# Side-chain swaps in a minibinder against a DinB family protein

The starting design is an 86-residue minibinder that lays its first and third helices against a largely helical site on a DinB family protein from a Chloroflexota bacterium.

Target: MSDSETSRRWLMKALREASGEMYDLMMRALRDSMPDAEALINRAWRHETISAWQLGHLLFQDVEDLPLHDYEWLEQVNVPDCYEQLREWYSTREQISAVLYMISSFEWERTANHRFQGELSVESIVRSMHQTDLEILNTLRAQLQPT

Starting design: MSKKELNKFLRNFLASIAEYLQYFIDRVAASASDDDDDDEIEKREKIIEKAEKLKKKIEKLLDSDEDITKDVLKKLAKEQYEIVYQ

Structure prediction before any mutation:
Amino acid sequence: MSDSETSRRWLMKALREASGEMYDLMMRALRDSMPDAEALINRAWRHETISAWQLGHLLFQDVEDLPLHDYEWLEQVNVPDCYEQLREWYSTREQISAVLYMISSFEWERTANHRFQGELSVESIVRSMHQTDLEILNTLRAQLQPT
Amino acid sequence: MSKKELNKFLRNFLASIAEYLQYFIDRVAASASDDDDDDEIEKREKIIEKAEKLKKKIEKLLDSDEDITKDVLKKLAKEQYEIVYQ
């Protein structure tokens, strides 16, 4: 197994393992009225929604450029309440995880240009999801008391 | 993972394309000016008509119980790209 395949399997495992803990901690953050709980959930929800949109285009469109207006479009969508954002985030995570298990190595390397984010690949989007998970988890663990 | 979650991703992505097409239609319609000449009016109407037809095609497909194939989704996403990002 190549080093790239090992890293991708590790990323997929990391995303799946983080999803349960993140859901539980973000739900607890809401119930315990943690400062900035709603902002963290909105950050997770927005990032996951954008990632699903970009992955869909990378995997199912044959284009060199990603849609330029994904951030403008997202601002026009009705933002659900925080409990619904969390449920949608979790559901979207499950969907992305299923897609990632079914794509080939060539699909992982598919790229397109984004005006504001530069060149994106399936792999780079997944790494960004992982980094966002780590940042949110670090904040939640630091601010929520052990149970 | 499961074929059920993959199909859910494909259907939700297609639904997002339909929502984006409505956003695009609204933006194009809002760009109308009293100063537009006939060519600008016709071009705008043709773009809106194409986007509305594609949105309706997608909505009919989503209303069915049929699974969305990767090939159907690629075709529809390509049509959306050609309308929006020529």

Every structure and binding outcome here comes from computation, not experiment.

Along binder helix 1, Leu6 meets target Val99 and Met102, Phe9 and Phe13 lie over the surface around target Gly56, and Tyr20 and Tyr23 reach target Trp73. Binder Lys8 and Asn12 hydrogen-bond to target Ser91 and Gln95, respectively. Helix 3 covers target Phe60 and the loop that follows it. Each mutant is built on, and compared with, the best design so far.

## Ser2Tyr/Glu5Met

Should the binder carry Ser2Tyr/Glu5Met, its predicted affinity rises. Both original residues, at the start of helix 1, only graze the target. Tyr2 now rests on target Ala98 and Tyr101, and Met5 on Glu94 and Gln95, although binder Met1 and Leu6 lose some contacts. Added nonpolar surface probably helps, as may removing a negative charge near target Glu94. Both swaps are kept.

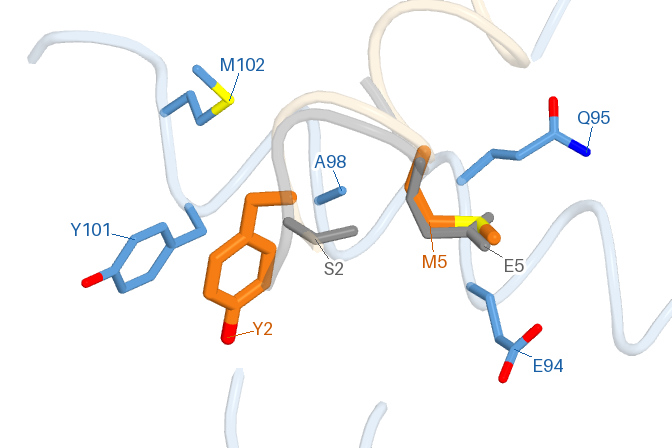
Ser2Tyr/Glu5Met beside target Glu94, Gln95, Ala98 and Tyr101, with old side chains gray, new ones orange and target residues blue. In every panel, a dashed line is a polar contact in that particular model; the description keeps to bonds found in a majority of the models.

## Phe13Ala/Glu19Thr

With Phe13Ala/Glu19Thr in place, the binder is expected to bind far worse. Its position on the target becomes too uncertain to assign contacts. Binder Phe13 covers target Trp53, Gly56 and His57, whereas Glu19 is peripheral, so losing the ring is the likelier cause. The mutant is dropped.

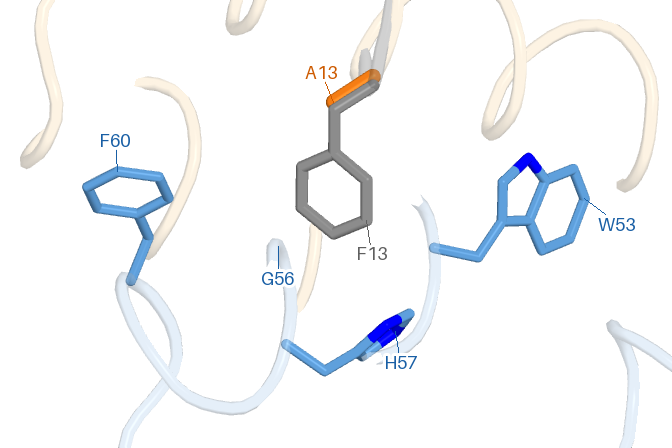
Phe13Ala with target Trp53, Gly56, His57 and Phe60.

## Phe13Leu/Ser16Gly

The binder with Phe13Leu/Ser16Gly falls far short of the best design so far in predicted binding. Leu13 retains target Trp53 and Gly56 but misses His57, while Gly16 gives up Trp73 and only brushes Trp53. Binder Tyr20 also leaves Trp53. Thinner packing and glycine's tendency to destabilize helices may both contribute, and neither swap is kept.

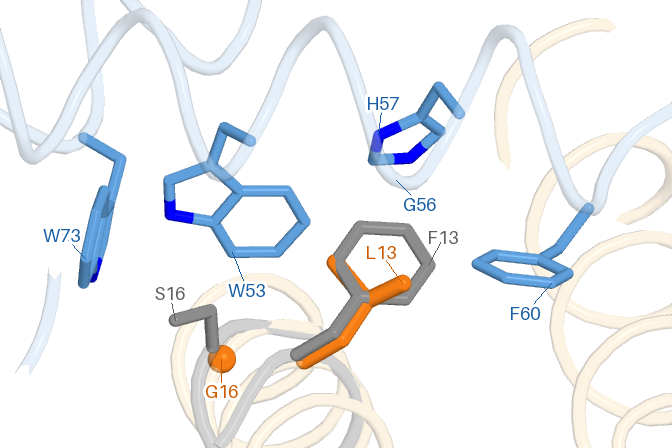
Phe13Leu/Ser16Gly near target Trp53, Gly56, His57 and Trp73.

## Leu6Phe/Leu73Asp

With Leu6Phe/Leu73Asp, modelled binding weakens sharply. No reliable binding arrangement emerges. Before the swaps, binder Leu6 touches target Met102, and Leu73 in helix 3 touches target Phe60. A carboxylate against that ring is plausibly costly, but this mutant alone cannot separate the two changes. It is discarded.

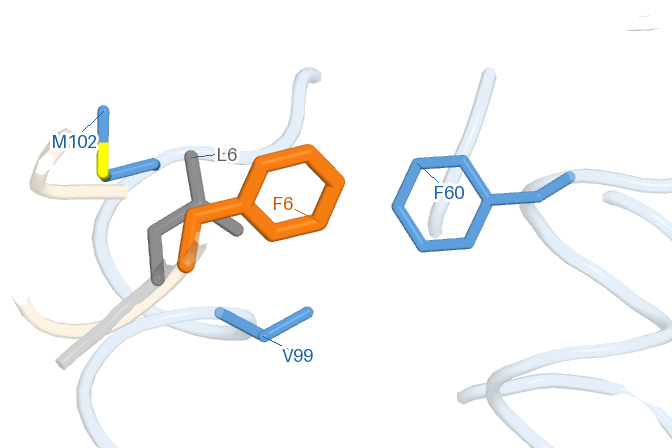
Leu6Phe, with the mutant superimposed on the earlier design's pose, near target Phe60, Val99 and Met102.

## Phe13Asn/Tyr23Met

The computed effect of Phe13Asn/Tyr23Met is strongly unfavorable. Small, polar Asn13 makes only glancing contact with the target surface that phenylalanine covers. Met23 trades target Trp73 and Gln76 for Glu72, and binder Ser16 and Tyr20 lose target Trp53. Removing two rings appears to loosen helix 1, and both swaps are set aside.

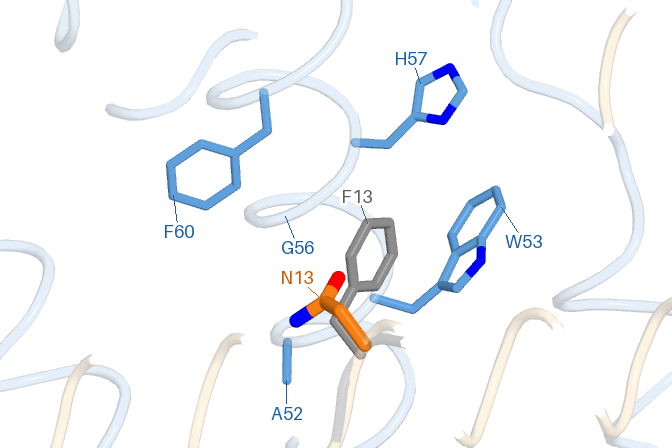
Phe13Asn facing target Ala52, Trp53, Gly56 and His57.

## Leu6Phe/Leu73Val

Should the binder carry Leu6Phe/Leu73Val, its affinity is expected to rise. Phe6 reaches target Val99 as well as Met102, and Val73 stays on target Phe60. Binder Tyr2 gains target Met102, and binder Lys70 forms a salt bridge with target Glu107. This mutant differs from Leu6Phe/Leu73Asp only at position 73, which implicates aspartate in that loss and suggests a need for nonpolar contact there. Both swaps are carried forward.

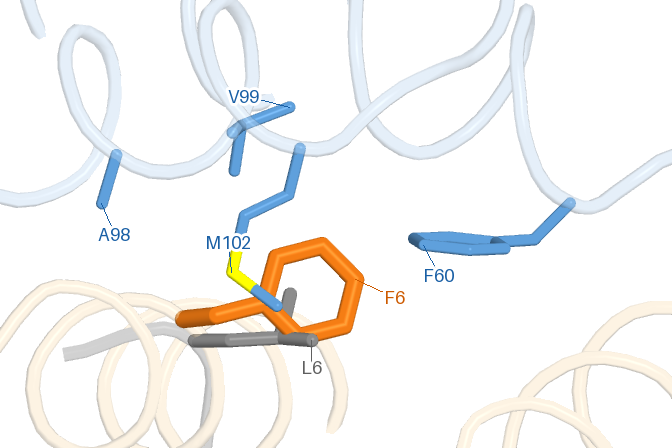
Leu6Phe beside target Ala98, Val99 and Met102.

## Ser16Arg/Glu19Gln

With Ser16Arg/Glu19Gln in place, the binder is predicted to bind about as well as before. Arg16 keeps serine's contact with target Trp53, adds Trp73 and forms a salt bridge with Glu88. Gln19, like the glutamate, only skims the target. Solvent exposure may limit the value of the new ion pair. The swaps are not adopted.

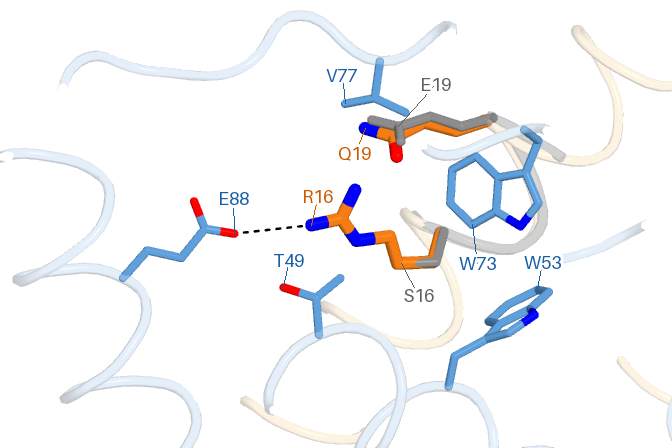
Ser16Arg/Glu19Gln near target Trp53, Trp73, Val77 and Glu88.

## Met5Leu/Tyr20Phe

The binder with Met5Leu/Tyr20Phe roughly matches the best design so far in computed binding. Leu5 keeps target Glu94 and Gln95 and adds Ala98. Phe20 sits against target Trp53 and Trp73 just as tyrosine does, suggesting that the hydroxyl contributes little. Met5 and Tyr20 remain.

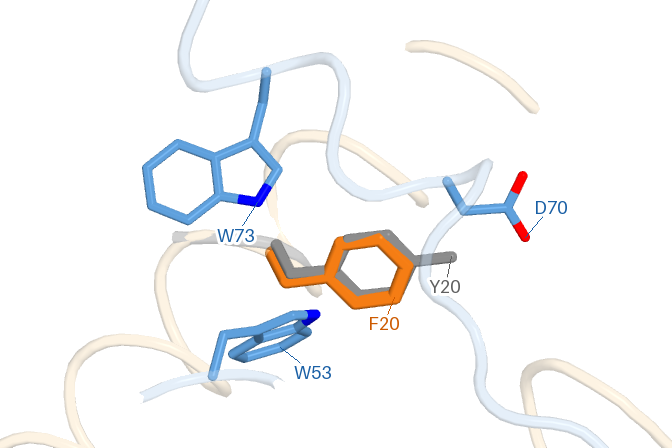
Tyr20Phe with target Trp53, Asp70 and Trp73.

## Lys74Arg/Tyr81Arg

With Lys74Arg/Tyr81Arg, predicted binding weakens. In helix 3, Arg74 stays on target Phe60 and pairs with Glu107, but it also lies near the positive target Arg110. Arg81 keeps target Val63 while losing Leu66, and binder Phe13 slips off target Trp53. Repulsion and lost packing may outweigh the salt bridge. The mutant is dropped.

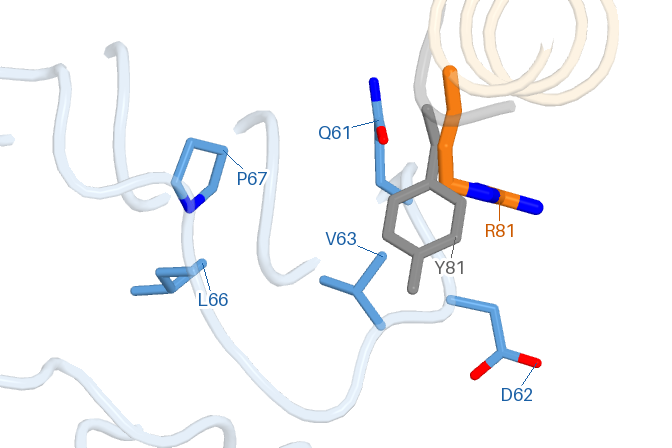
Tyr81Arg beside target Val63, Leu66 and Pro67.

## Phe6Ser/Ser16Lys

The modelled effect of Phe6Ser/Ser16Lys is unfavorable. Ser6 scarcely reaches target Val99 and Met102, where phenylalanine sits snugly, while Lys16 adds target Trp73 to its Trp53 contact. Uncovering the hydrophobic patch is the more plausible cause, although binder Lys74 also approaches the like-charged target Arg110. Neither swap is retained.

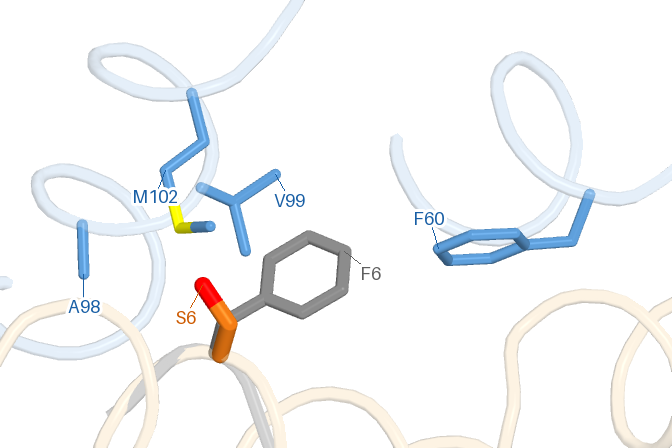
Phe6Ser opposite target Ala98, Val99 and Met102.

## Phe13Tyr/Tyr81Arg

Should the binder carry Phe13Tyr/Tyr81Arg, its predicted affinity holds about steady. Tyr13 preserves the ring's contacts and adds hydrogen bonds to target His57 and Gln61. Arg81 again loses target Leu66, and binder Ala77 loses its backbone hydrogen bond to target Gln61. Gains and losses may cancel, or both may be small. The best design so far stands.

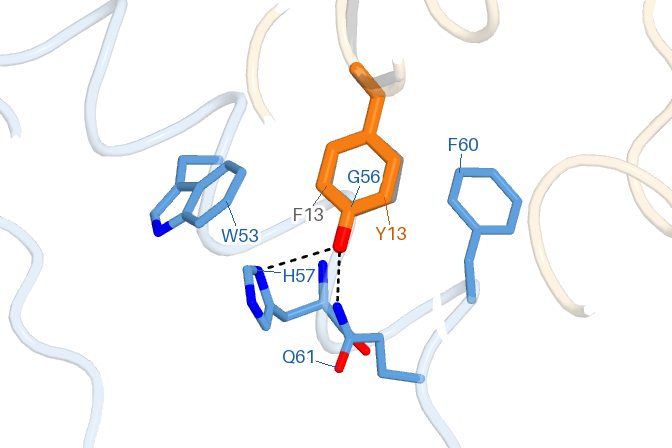
Phe13Tyr among target Trp53, Gly56, His57, Phe60 and Gln61.

## Ser16Arg/Ala77Val

With Ser16Arg/Ala77Val in place, the binder is expected to bind better. Val77 in helix 3 rests on target Phe60 as well as Gln61, though alanine's backbone hydrogen bond disappears and binder Phe9 leaves Phe60. Arg16 touches target Trp53, as serine does, this time without a salt bridge. Since Ser16Arg/Glu19Gln is neutral, valine's extra packing is the likelier contributor, but it is not tested alone. Both swaps are kept.

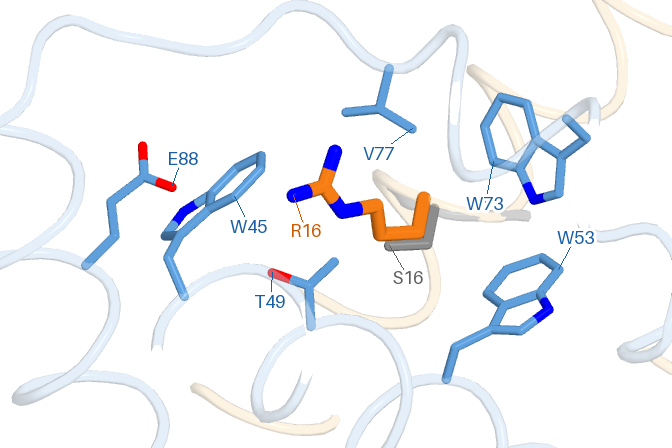
Ser16Arg near target Trp53, Trp73 and Glu88.

## Tyr2Leu/Tyr20Gln

The binder with Tyr2Leu/Tyr20Gln trails the best design so far in modelled binding. Leu2 holds target Ala98 and Tyr101 but not Met102. Gln20 keeps target Trp53 and hydrogen-bonds to His69, yet both it and binder Tyr23 lose target Trp73. One polar bond apparently cannot replace the lost aromatic packing. Both tyrosines stay.

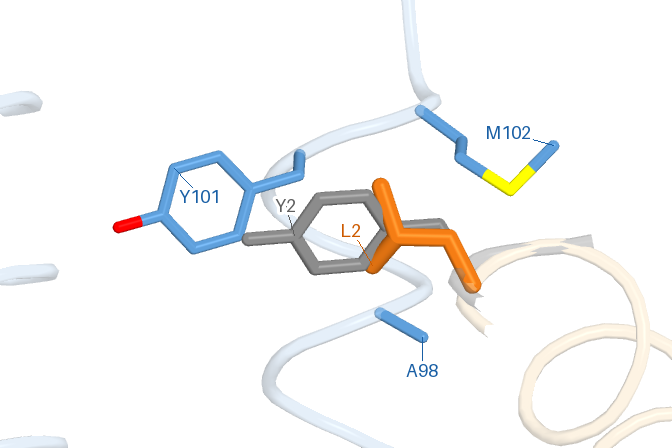
Tyr2Leu beside target Ala98, Tyr101 and Met102.

## Glu19Gln/Lys70Val

With Glu19Gln/Lys70Val, computed binding is essentially unchanged. Gln19 touches target Trp73 as glutamate does. Val70 stays on target Phe60 but cannot pair with Glu107, while binder Gln80 gains a hydrogen bond to target His57. The salt bridge thus seems dispensable here. The swaps are not carried forward.

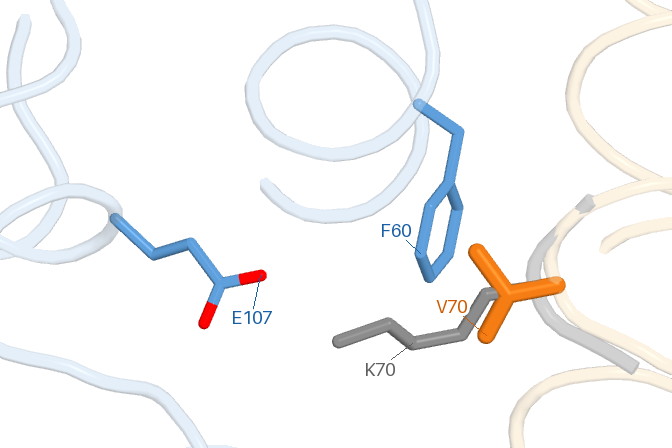
Lys70Val with target Phe60 and Glu107.

## Leu10Ile/Glu66Ala

The predicted effect of Leu10Ile/Glu66Ala is about neutral. Ile10 in helix 1 takes over leucine's contact with target Phe60, as suits a similar hydrophobic side chain. Binder position 66 lies in a loop and makes no consistent target contact as either residue. Neither swap is adopted.

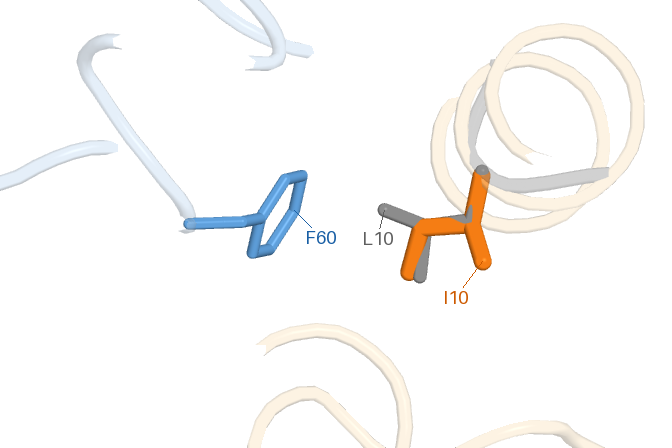
Leu10Ile against target Phe60.

## Phe13Ile/Ile17Val

Should the binder carry Phe13Ile/Ile17Val, its expected affinity falls steeply. Ile13 touches only target Gly56, giving up Trp53, His57 and Phe60, whereas Val17 keeps isoleucine's contact with Trp53. Binder Val77 also loses target Phe60. A branched side chain probably cannot span the surface that a flat ring covers. The mutant is dropped.

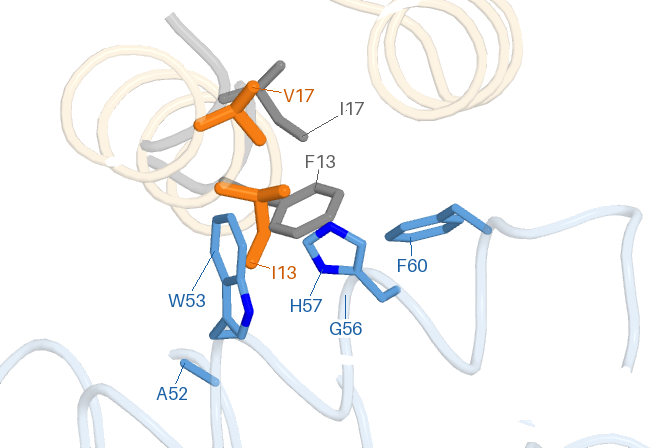
Phe13Ile/Ile17Val near target Trp53, Gly56, His57 and Phe60.

## The final design

The best design overall carries Ser2Tyr/Glu5Met/Leu6Phe/Ser16Arg/Leu73Val/Ala77Val. It is predicted to bind far better than the starting design, and its interface is modelled with confidence.

Final design: MYKKMFNKFLRNFLARIAEYLQYFIDRVAASASDDDDDDEIEKREKIIEKAEKLKKKIEKLLDSDEDITKDVVKKLVKEQYEIVYQ

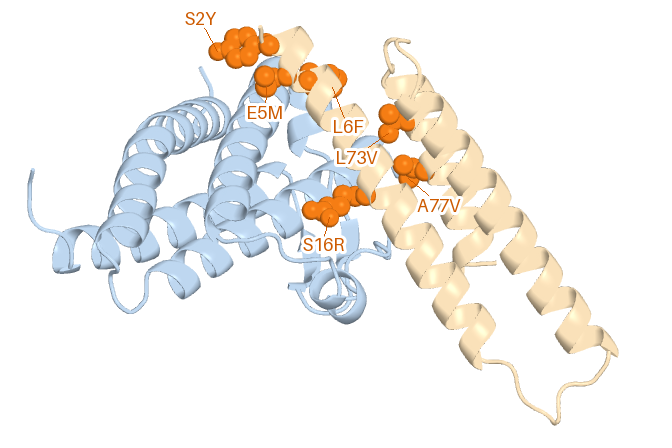
The final complex, with the target pale blue, the binder pale orange and side chains that differ from the start as orange spheres.

## What this target wants from a binder

The predictions favor an aromatic ring at binder position 13, spanning target Trp53, Gly56, His57 and Phe60. Phenylalanine and tyrosine both serve, while every mutant with alanine, leucine, asparagine or isoleucine there fares far worse, though each includes a second swap.

They also favor bulky, largely nonpolar side chains at binder positions 2, 5 and 6, covering the target helix from Glu94 to Met102, and rings at 20 and 23 against target Trp73. Binder Phe9 and the hydrogen-bonding Lys8 and Asn12 remain in the final interface, but none is varied. Target Phe60 appears to want nonpolar neighbors, such as leucine or isoleucine at binder position 10 and valine at 73 and 77.

The models argue against aspartate at binder position 73 and, more tentatively, against serine at 6, glycine at 16 and positive charge close to target Arg110. Added salt bridges and hydrogen bonds bring no clear benefit of their own, so the predictions favor preserving aromatic and hydrophobic packing first.